The starting design was an antibody Fv that sat across the strands and loops of a DUF2314 domain-containing protein from Aeromonas. Every structure and binding change here came from computer prediction, with nothing measured in the lab.

The target: MKPYKLTNAEEKAAAFPNTFKLPDAEARASLGPGIYAKLGFEPCIENCPTERMWVLVLNRLEGQPYLYEGILKNDPEFFPPEMLSCYDVVHFSPEHILDILRP

The starting design: VH: EVQLVQSGAEVKKPGASVKVSCKASGYTNTNYNIHWVRQAPGQGLEWIGYIPRIYGPTTYRRKFQGRVTMTADTSTSTVYMELSSLRSEDTAVYYCARNDTDTGAFDYWGQGTLVTVSS VL: DVQVTQSPSSLSASVGDRVTITCRSSQSEDPGILALELSWYLHKPGKAPQLLIYEGSNRASGVPDRFSGSGSGTDFTLTISSLQPEDFATYYCQQDWGSQRTFGQGTKVEIK

Predicted starting complex, target first:
């Protein structure tokens, strides 16, 4: 069982359009290795807040439930190391992307 | 309005302990932890650590490991920092600061608590 | 541990001057993320520090647009395009990396 769920950023932007903006759908679908994506990590622990963290994209995954594979590049404040740590593998898709950094 | 209100100034002798409180108000506790920072006279800012509000790691700067203990009272929205085995170099203004985990930055700070360690 | 070095340690300037302060992180492993975890603070005697810049280049709420942050790799810059009387203060960068927060040693901006 995963210790977290990823925020669906598209649903959040639809619900809060005046305060919540996303990168374009095309931009979110076109990431490749070396690009950073900001994701919302919702702990599977009652009353624990969502943590927004950066993931370094390593691979695009074709024909899979997730489009991207990356590694976490922040040290979580709401997750103990045994649940989620920097450098952990993260699978995600364009709907999970809150922000993009192209170094 | 977001406020962090700290306990008052303290004077201590070497070898004693001090416990500083920081009461947070004016926001919902969704994405925020309280961190502690100090500034000794003539010195820069120095990060001390934080304790998670609900769940997560307790993280102290290594030089304070073993001398600092942070605790939280969720019923009063108050975080405490206790520093033991005090020395004269621990004389400083101690700040609590709210970390916004979305930005990784300290957006609101307490007013500061002067702790003076003198024989 | 990451070390963060600011330059200069102090400077004298006049109202209206352009001021540039640099911050260098000793961590070079993940240069893209260093910018995202770098922030700038202003500190005046007798007051709490105030956030100016987060994630390397974003101004905090209420911060005037004369303040700007930039940087690449391990080198980061705070620029004040036209110094105002209220800007005489000590400035700190902070790097968050490896579950540790490190402040630079500070840059005191003094009136000439």
């Amino acid at each position: 069982m995963k210790p977290y769920k990823l925020t669906n950023a598209e649903e959040k932007a639809a619900a809060f359009p005046n305060t919540f903006k996303l990168p374009d759908a095309e931009a979110r679908a076109s990431l490749g290795p070396g690009i950073y994506a900001k994701l919302g990590f919702e702990p599977c622990i009652e009353n624990c807040p969502t943590e927004r963290m950066w993931v370094l994209v390593l691979n695009r995954l074709e024909g899979q439930p997730y489009l991207y594979e990356g590694i976490l590049k922040n040290d979580p404040e709401f997750f103990p190391p045994e649940m989620l740590s920097c450098y952990d593998v993260v699978h995600f898709s364009p709907e999970h992307i809150l922000d993009i950094l192209r170094p | 309005e977001v406020q962090l209100v700290q306990s008052g100034a303290e004077v201590k002798k070497p070898g004693a302990s001090v416990k500083v409180s920081c009461k947070a108000s004016g926001y919902t506790n969704t994405n925020y932890n309280i961190h502690w920072v100090r500034q000794a006279p003539g010195q820069g800012l120095e990060w001390i650590g934080y304790i998670p509000r609900i769940y997560g790691p307790t993280t102290y700067r290594r030089k304070f490991q073993g001398r600092v203990t942070m605790t939280a009272d969720t019923s009063t929205s108050t975080v405490y920092m206790e520093l033991s085995s005090l020395r004269s170099e621990d004389t400083a203004v101690y700040y609590c600061a709210r970390n916004d985990t979305d930005t990784g930055a300290f957006d609101y700070w307490g007013q500061g608590t002067l702790v003076t360690v003198s024989s | 541990d990451v070390q963060v070095t600011q330059s200069p340690s102090s400077l004298s300037a006049s109202v209206g001057d352009r001021v540039t302060i640099t911050c260098r992180s000793s961590q070079s492993e993940d240069p893209g993320i260093l910018a995202l975890e770098l922030s700038w603070y202003l500190h005046k005697p007798g007051k709490a520090p105030q956030l100016l810049i987060y994630e390397g280049s974003n101004r905090a709420s209420g911060v005037p647009d004369r303040f700007s942050g930039s940087g690449s790799g391990t080198d980061f810059t705070l620029t004040i395009s036209s110094l105002q009387p209220e800007d005489f203060a000590t400035y700190y960068c902070q790097q968050d990396w490896g579950s540790q927060r490190t402040f630079g040693q500070g840059t005191k901006v003094e009136i000439k």

I'll mark the binder's heavy and light chains H: and L:, numbered sequentially along each, and leave target residues unprefixed. The heavy chain gathered around the loop carrying E77 and F78, with H:N33, H:H35 and H:N99 hydrogen-bonding to E77. The light chain added a salt bridge to E77 and laid its CDR-L1 over Y36, W54 and K73.

The first mutant paired H:T101E with L:E55D. The threonine had rested against E77 and F78, and the glutamate had formed a salt bridge with K38. Introducing both gave a decline in predicted binding, so the start remained the working design. The complex could not be placed reliably, leaving me only to suspect repulsion near E77 or a shortened reach to K38.

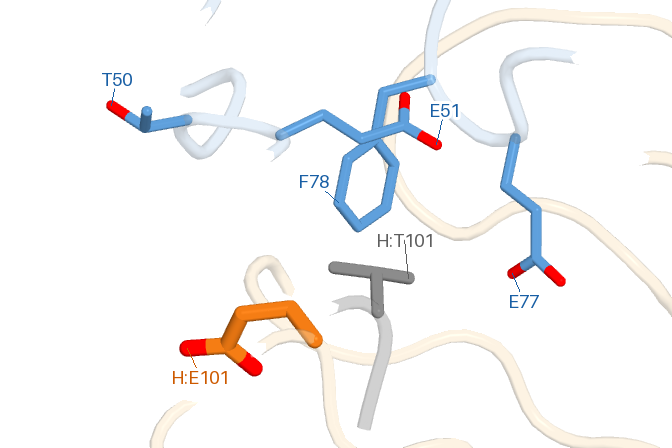
H:T101E is overlaid on the earlier pose near E77 and F78, with the old side chain gray, the new one orange and target residues blue. Dashes in these pictures mark polar contacts in a single prediction; the text goes by what most predictions agree on, which may be fewer bonds.

Next came L:E37L, at a CDR-L1 glutamate that had hydrogen-bonded to N74. Modelled with the target, this mutant seemed a far stronger binder, and it became the working design. The leucine only grazed K73 and N74, so the benefit may have come from removing a charge that was costly to shield from water.

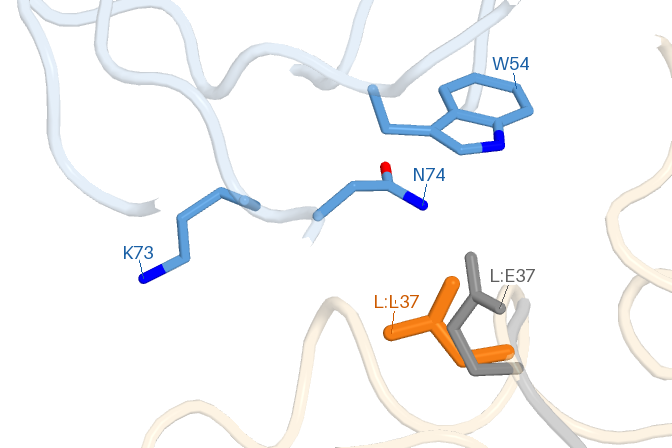
L:E37L is shown with W54, K73 and N74.

On that background, H:N33S changed a residue touching E77 and F78, while L:S99R changed a CDR-L3 serine whose backbone bonded to D75. My read of the prediction was a probable gain in affinity, and both edits were carried forward. H:S33 kept the old contacts, while L:R99 lay against D75 and P81 and hydrogen-bonded to the backbone of P76 and F79. Arginine's reach suits exposed carbonyls, though either edit could have contributed.

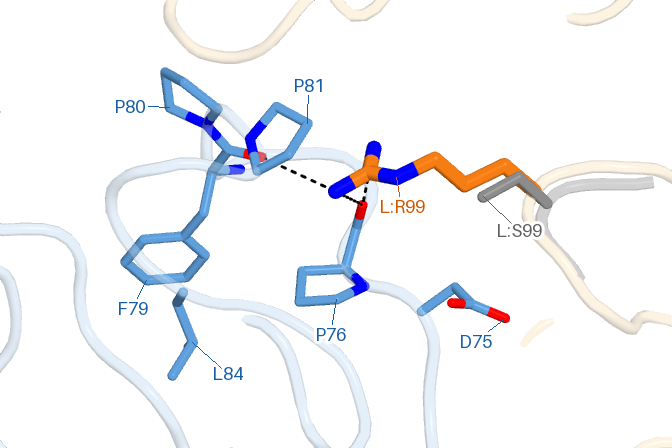
L:S99R appears beside D75, P76, F79 and P81.

H:N99R replaced a CDR-H3 hydrogen-bond partner of E77, and L:L37E restored glutamate where leucine had grazed K73 and N74. With these in place, the modelled binder plausibly bound worse. The arginine made salt bridges to E51 and E77, and the glutamate regained its bond to N74. Since the reversion undid a large predicted gain, the arginine was not necessarily at fault.

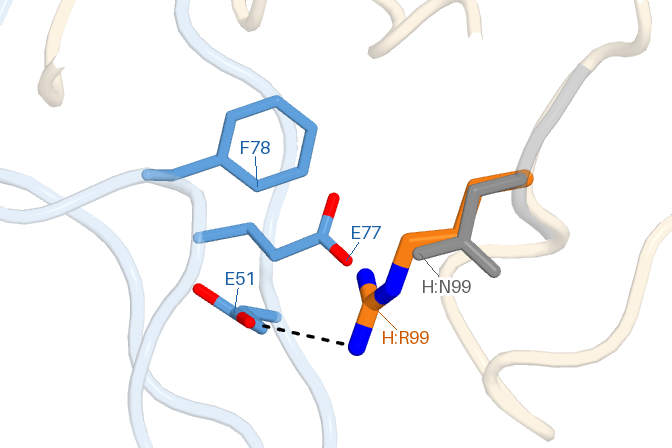
H:N99R is drawn with E51, E77 and F78.

H:T101S came with L:R99F. In the working design, the threonine touched F78 and bonded to the backbone of T50 and R52, while the arginine held the loop from D75 to P81. Making both edits brought a steep decline in predicted binding. Serine preserved the threonine's contacts, but phenylalanine kept only D75, which pointed to the lost arginine hydrogen bonds as the likelier cause.

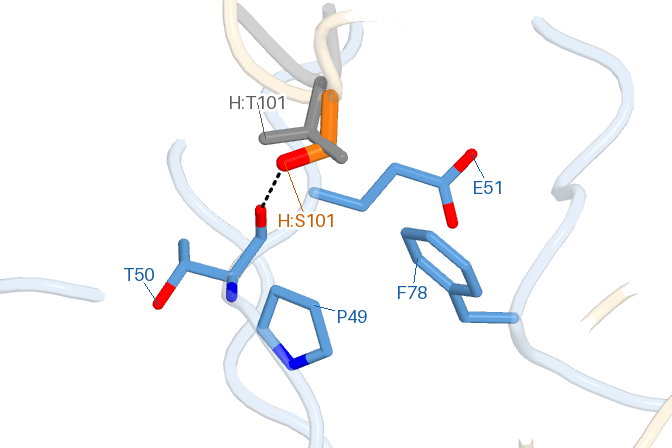
H:T101S is seen among P49, T50, E51 and F78.

H:P52W replaced a CDR-H2 proline lying against F78, and L:W97L a CDR-L3 tryptophan just brushing K73, D75 and Y87. In the modelled complex, this looked a much weaker binder. H:W52 reached C48, P49 and F78, and L:L97 made only glancing contact, while H:Y55 lost F79 and P80. The added bulk may have displaced CDR-H2, although the light-chain edit could also have mattered.

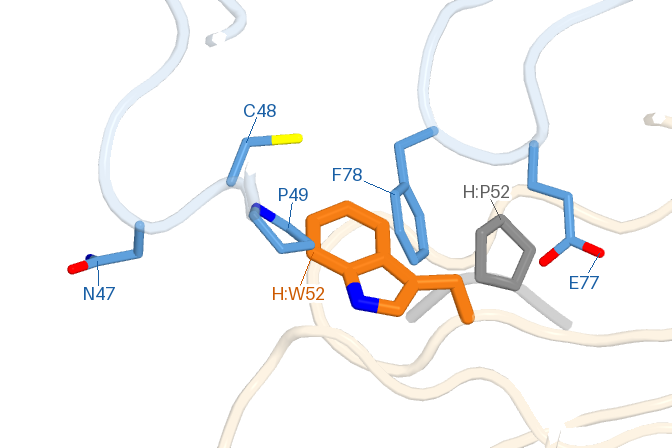
H:P52W is shown near C48, P49 and F78.

Another mutant combined H:P52L with H:I54L, whose original residues touched F78 and C48 respectively. I read the prediction as a probable large loss of affinity. The leucines met F78 and N47, but H:Y55 again came away from F79 and P80. Rigid proline and beta-branched isoleucine may have supported a loop shape that leucines did not.

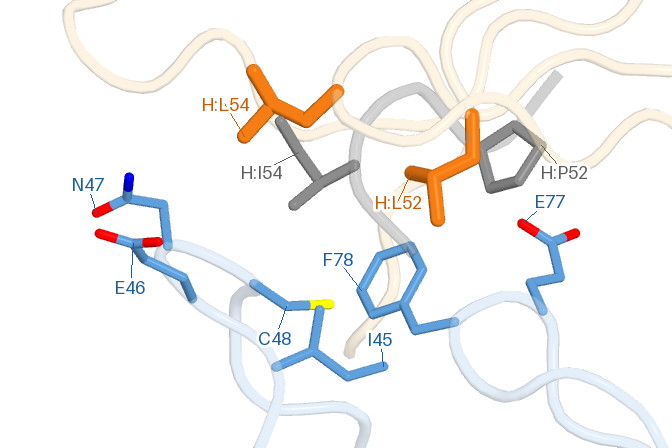
H:I54L and H:P52L appear with N47, C48 and F78.

In CDR-H1, H:N31M changed an asparagine that touched P49 and bonded to the N47 backbone, and H:S33D changed the serine bonded to E77. With both present, the binder was expected to bind far worse. Methionine found no lasting contact, and aspartate, though still against F78, put a negative charge beside E77. Repulsion there was a likely contributor.

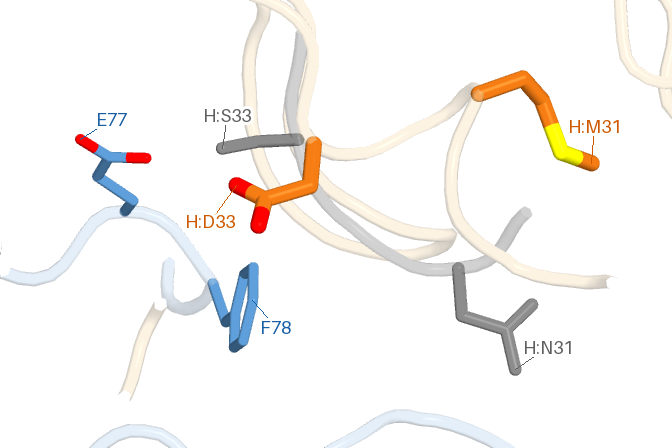
H:N31M and H:S33D are drawn with E77 and F78, the old binder overlaid on the new pose.

H:Y55I stood alone, replacing a CDR-H2 tyrosine nestled against P43, I45, F79 and P80. Introducing it produced no real shift in predicted binding, and the working design kept tyrosine. Isoleucine touched I45, P80 and M83, suggesting that this nonpolar patch could accept a hydrophobic side chain without a ring.

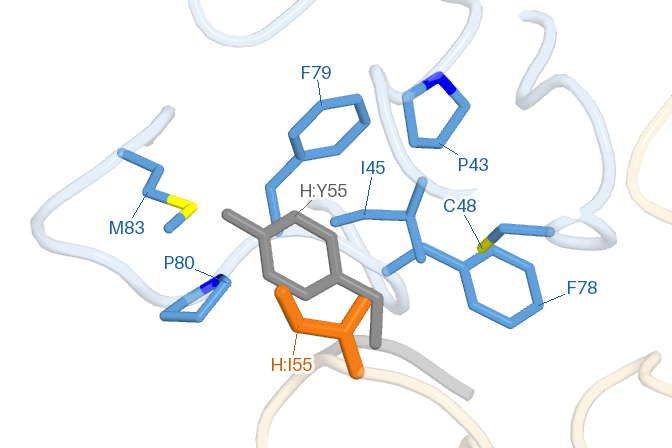
H:Y55I is shown among P43, I45, F79, P80 and M83.

Then H:S33D was paired with L:R99S, altering the serine at E77 and F78 and the arginine along D75 to P81. Modelled in complex, the mutant seemed a far weaker binder. It sat differently, with H:D33 making no consistent contact and L:S99 only skimming E51 and R52. Adding an acid while removing the arginine's bonds probably undermined the original pose.

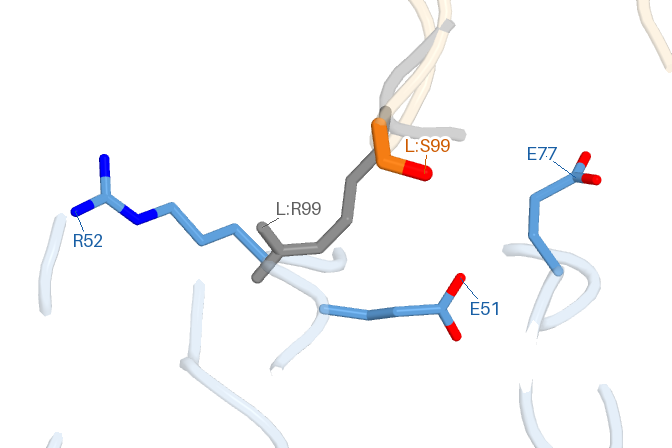
L:R99S appears with E51, R52 and E77, the old binder overlaid on the new pose.

Back in CDR-H2, H:Y50K replaced a tyrosine against E77, and H:G56M a glycine lightly touching E77 through P80. My reading was a probable sharp drop in computed affinity. Lysine touched E77 without forming a salt bridge, and methionine met F78, F79 and P80, while H:Y55 lost the latter two. A side chain at H:56 may have crowded out its neighbour.

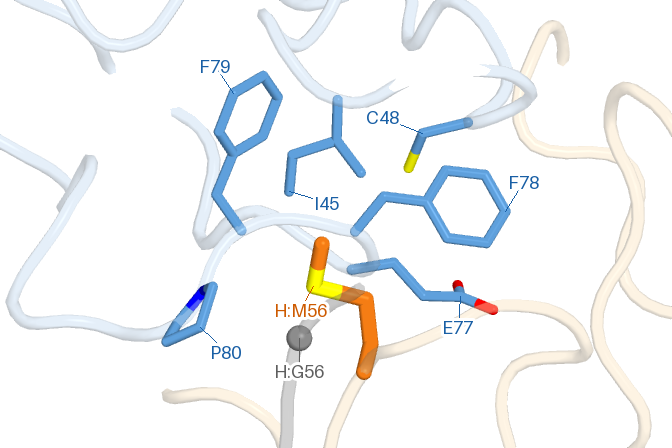
H:G56M is seen beside F78, F79 and P80.

H:T101K changed the threonine contacting T50, R52 and F78, alongside L:W97L at the tryptophan near K73, D75 and Y87. Putting these in gave a large decline in predicted binding. Lysine lay against P49, T50 and F78 without the threonine's hydrogen bonds, leucine had no stable partner, and L:G98 lost its bond to D75. Either CDR3 loop could have been responsible.

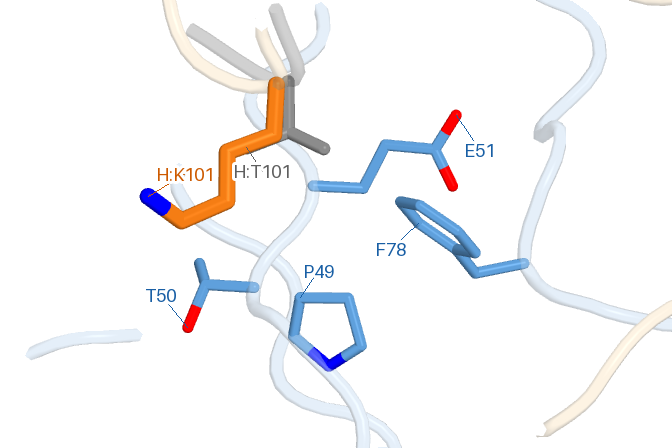
H:T101K is drawn with P49, T50, E51 and F78.

L:W97L was also tried with H:N31D, at the asparagine touching N47 and P49. This mutant, as modelled, appeared to be a much weaker binder. Both new residues made only faint contact, the N47 bond disappeared, and L:G98 switched from D75 to N74. All three mutants carrying L:W97L fared badly, hinting that the tryptophan braced CDR-L3, but that edit was never isolated.

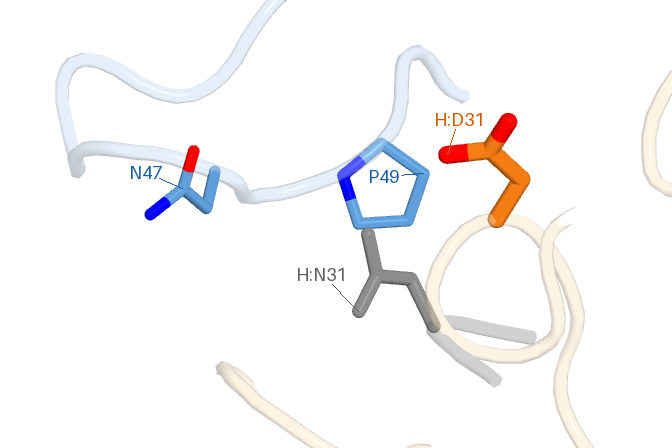
H:N31D is shown next to N47 and P49.

H:I54Y and H:G56I changed the isoleucine on C48 and the glycine skirting E77 through P80. I took the prediction to mean a probable large loss in affinity. The tyrosine found no regular partner, and H:I56 pressed on F78 and P80 while H:Y55 lost F79 and P80. As with methionine, I suspected too little room at H:56.

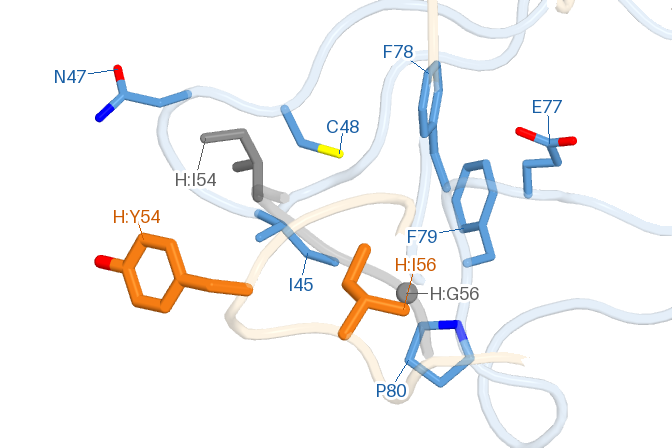
H:G56I and H:I54Y appear with C48, F78, F79 and P80.

H:P57T replaced a CDR-H2 proline resting on P81. With it in place, the modelled binder plausibly bound about the same, and the edit was not kept. Threonine just brushed E77, P80 and P81, and L:R99 lost its bond to F79, so neither that bond nor the proline's packing seemed essential.

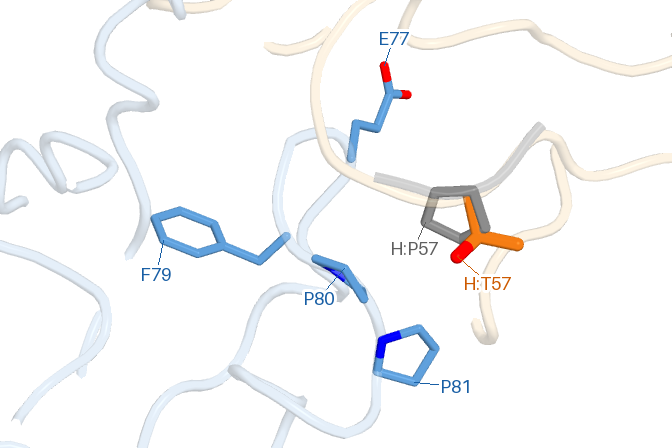
H:P57T is seen with E77, F79, P80 and P81.

H:R53P changed a CDR-H2 arginine with no settled contact, and L:I33T a CDR-L1 isoleucine against Y36, W54 and K73. Introducing the pair improved predicted binding, and this became the working design. Proline settled onto P49 and F78, while threonine kept K73 and hydrogen-bonded to Y36 through both backbone and side chain. A stiffer CDR-H2, the new polar bonds, or both could explain the gain.

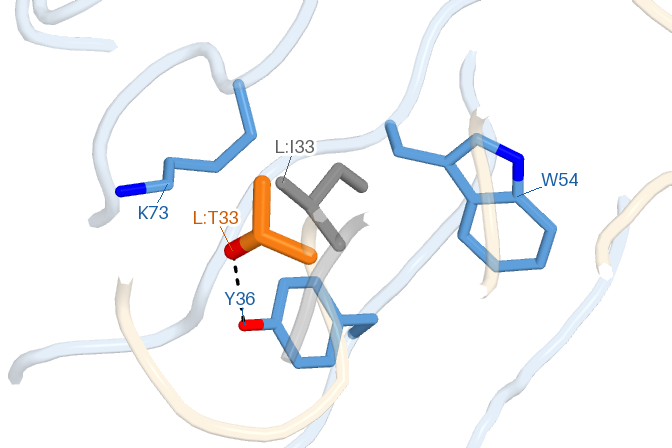
L:I33T is drawn with Y36, W54 and K73.

From there, H:Y50H altered the tyrosine on E77, and L:G98K the glycine whose backbone bonded to D75. Modelled with the target, this seemed a weaker binder. Both positions kept their contacts, which left the decline without a local explanation, although L:E29 lost its hold on K73 and Y87.

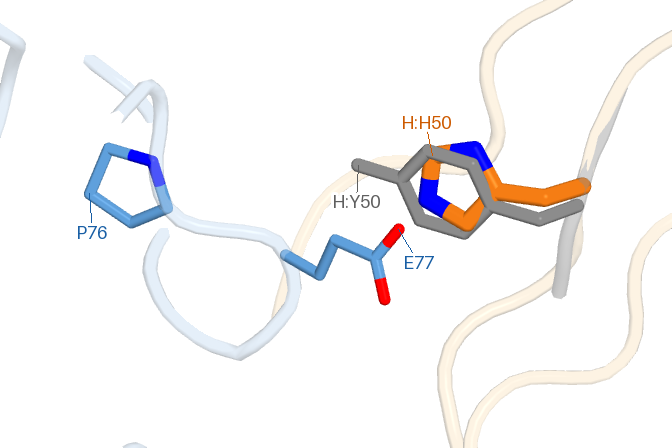
H:Y50H is shown beside P76 and E77.

H:N31D, where the asparagine now touched just P49, was combined with L:R101L, at the CDR-L3 arginine salt-bridged to E77. With these edits in place, the binder was predicted to bind far worse, and both were left behind. Aspartate still touched P49, but leucine made no lasting contact. Losing the positive partner of E77 was my favoured explanation, though H:N31D had also featured in an earlier large decline.

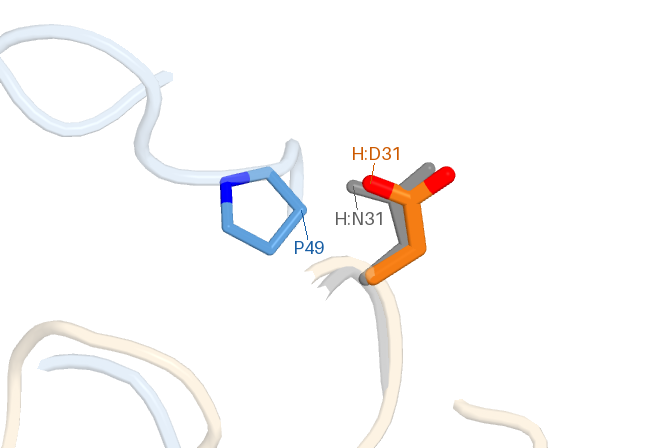
H:N31D appears with P49.

The best design overall therefore carried H:N33S, H:R53P, L:I33T, L:E37L and L:S99R. Its predicted binding was far better than that of the start, and its interface was modelled with confidence.

Its sequence: VH: EVQLVQSGAEVKKPGASVKVSCKASGYTNTNYSIHWVRQAPGQGLEWIGYIPPIYGPTTYRRKFQGRVTMTADTSTSTVYMELSSLRSEDTAVYYCARNDTDTGAFDYWGQGTLVTVSS VL: DVQVTQSPSSLSASVGDRVTITCRSSQSEDPGTLALLLSWYLHKPGKAPQLLIYEGSNRASGVPDRFSGSGSGTDFTLTISSLQPEDFATYYCQQDWGRQRTFGQGTKVEIK

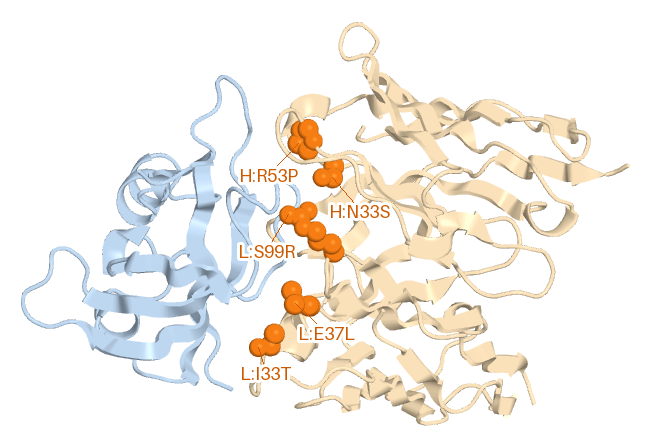
The whole final complex is shown with the target pale blue, the binder pale orange and side chains that differ from the start as orange spheres.

So what did this target want? The predictions favoured surrounding E77 with neutral hydrogen-bond donors at H:S33, H:H35 and H:N99, the ring of H:Y50 and the positive charge of L:R101. They favoured a long donor, arginine, at L:99 to reach the backbone of the same loop, and a small hydroxyl-bearing residue at H:101 beside F78.

Around P49, F78 and P80, the preferred CDR-H2 had prolines at H:52 and H:53, isoleucine at H:54, a hydrophobe at H:55 and glycine at H:56. On the light chain, leucine over glutamate at L:37 was the one gain traced to a single edit, and the best design also had threonine at L:33 bonding to Y36 and tryptophan at L:97 against C86 and Y87. Its acids H:D102, L:E29, L:D30 and L:E55 met the basic residues K38, R52 and K73.

With the caution that most edits came in pairs, the predictions argued against placing acids beside E77, adding bulk at H:52 or H:56, and giving up the tryptophan or either arginine in CDR-L3.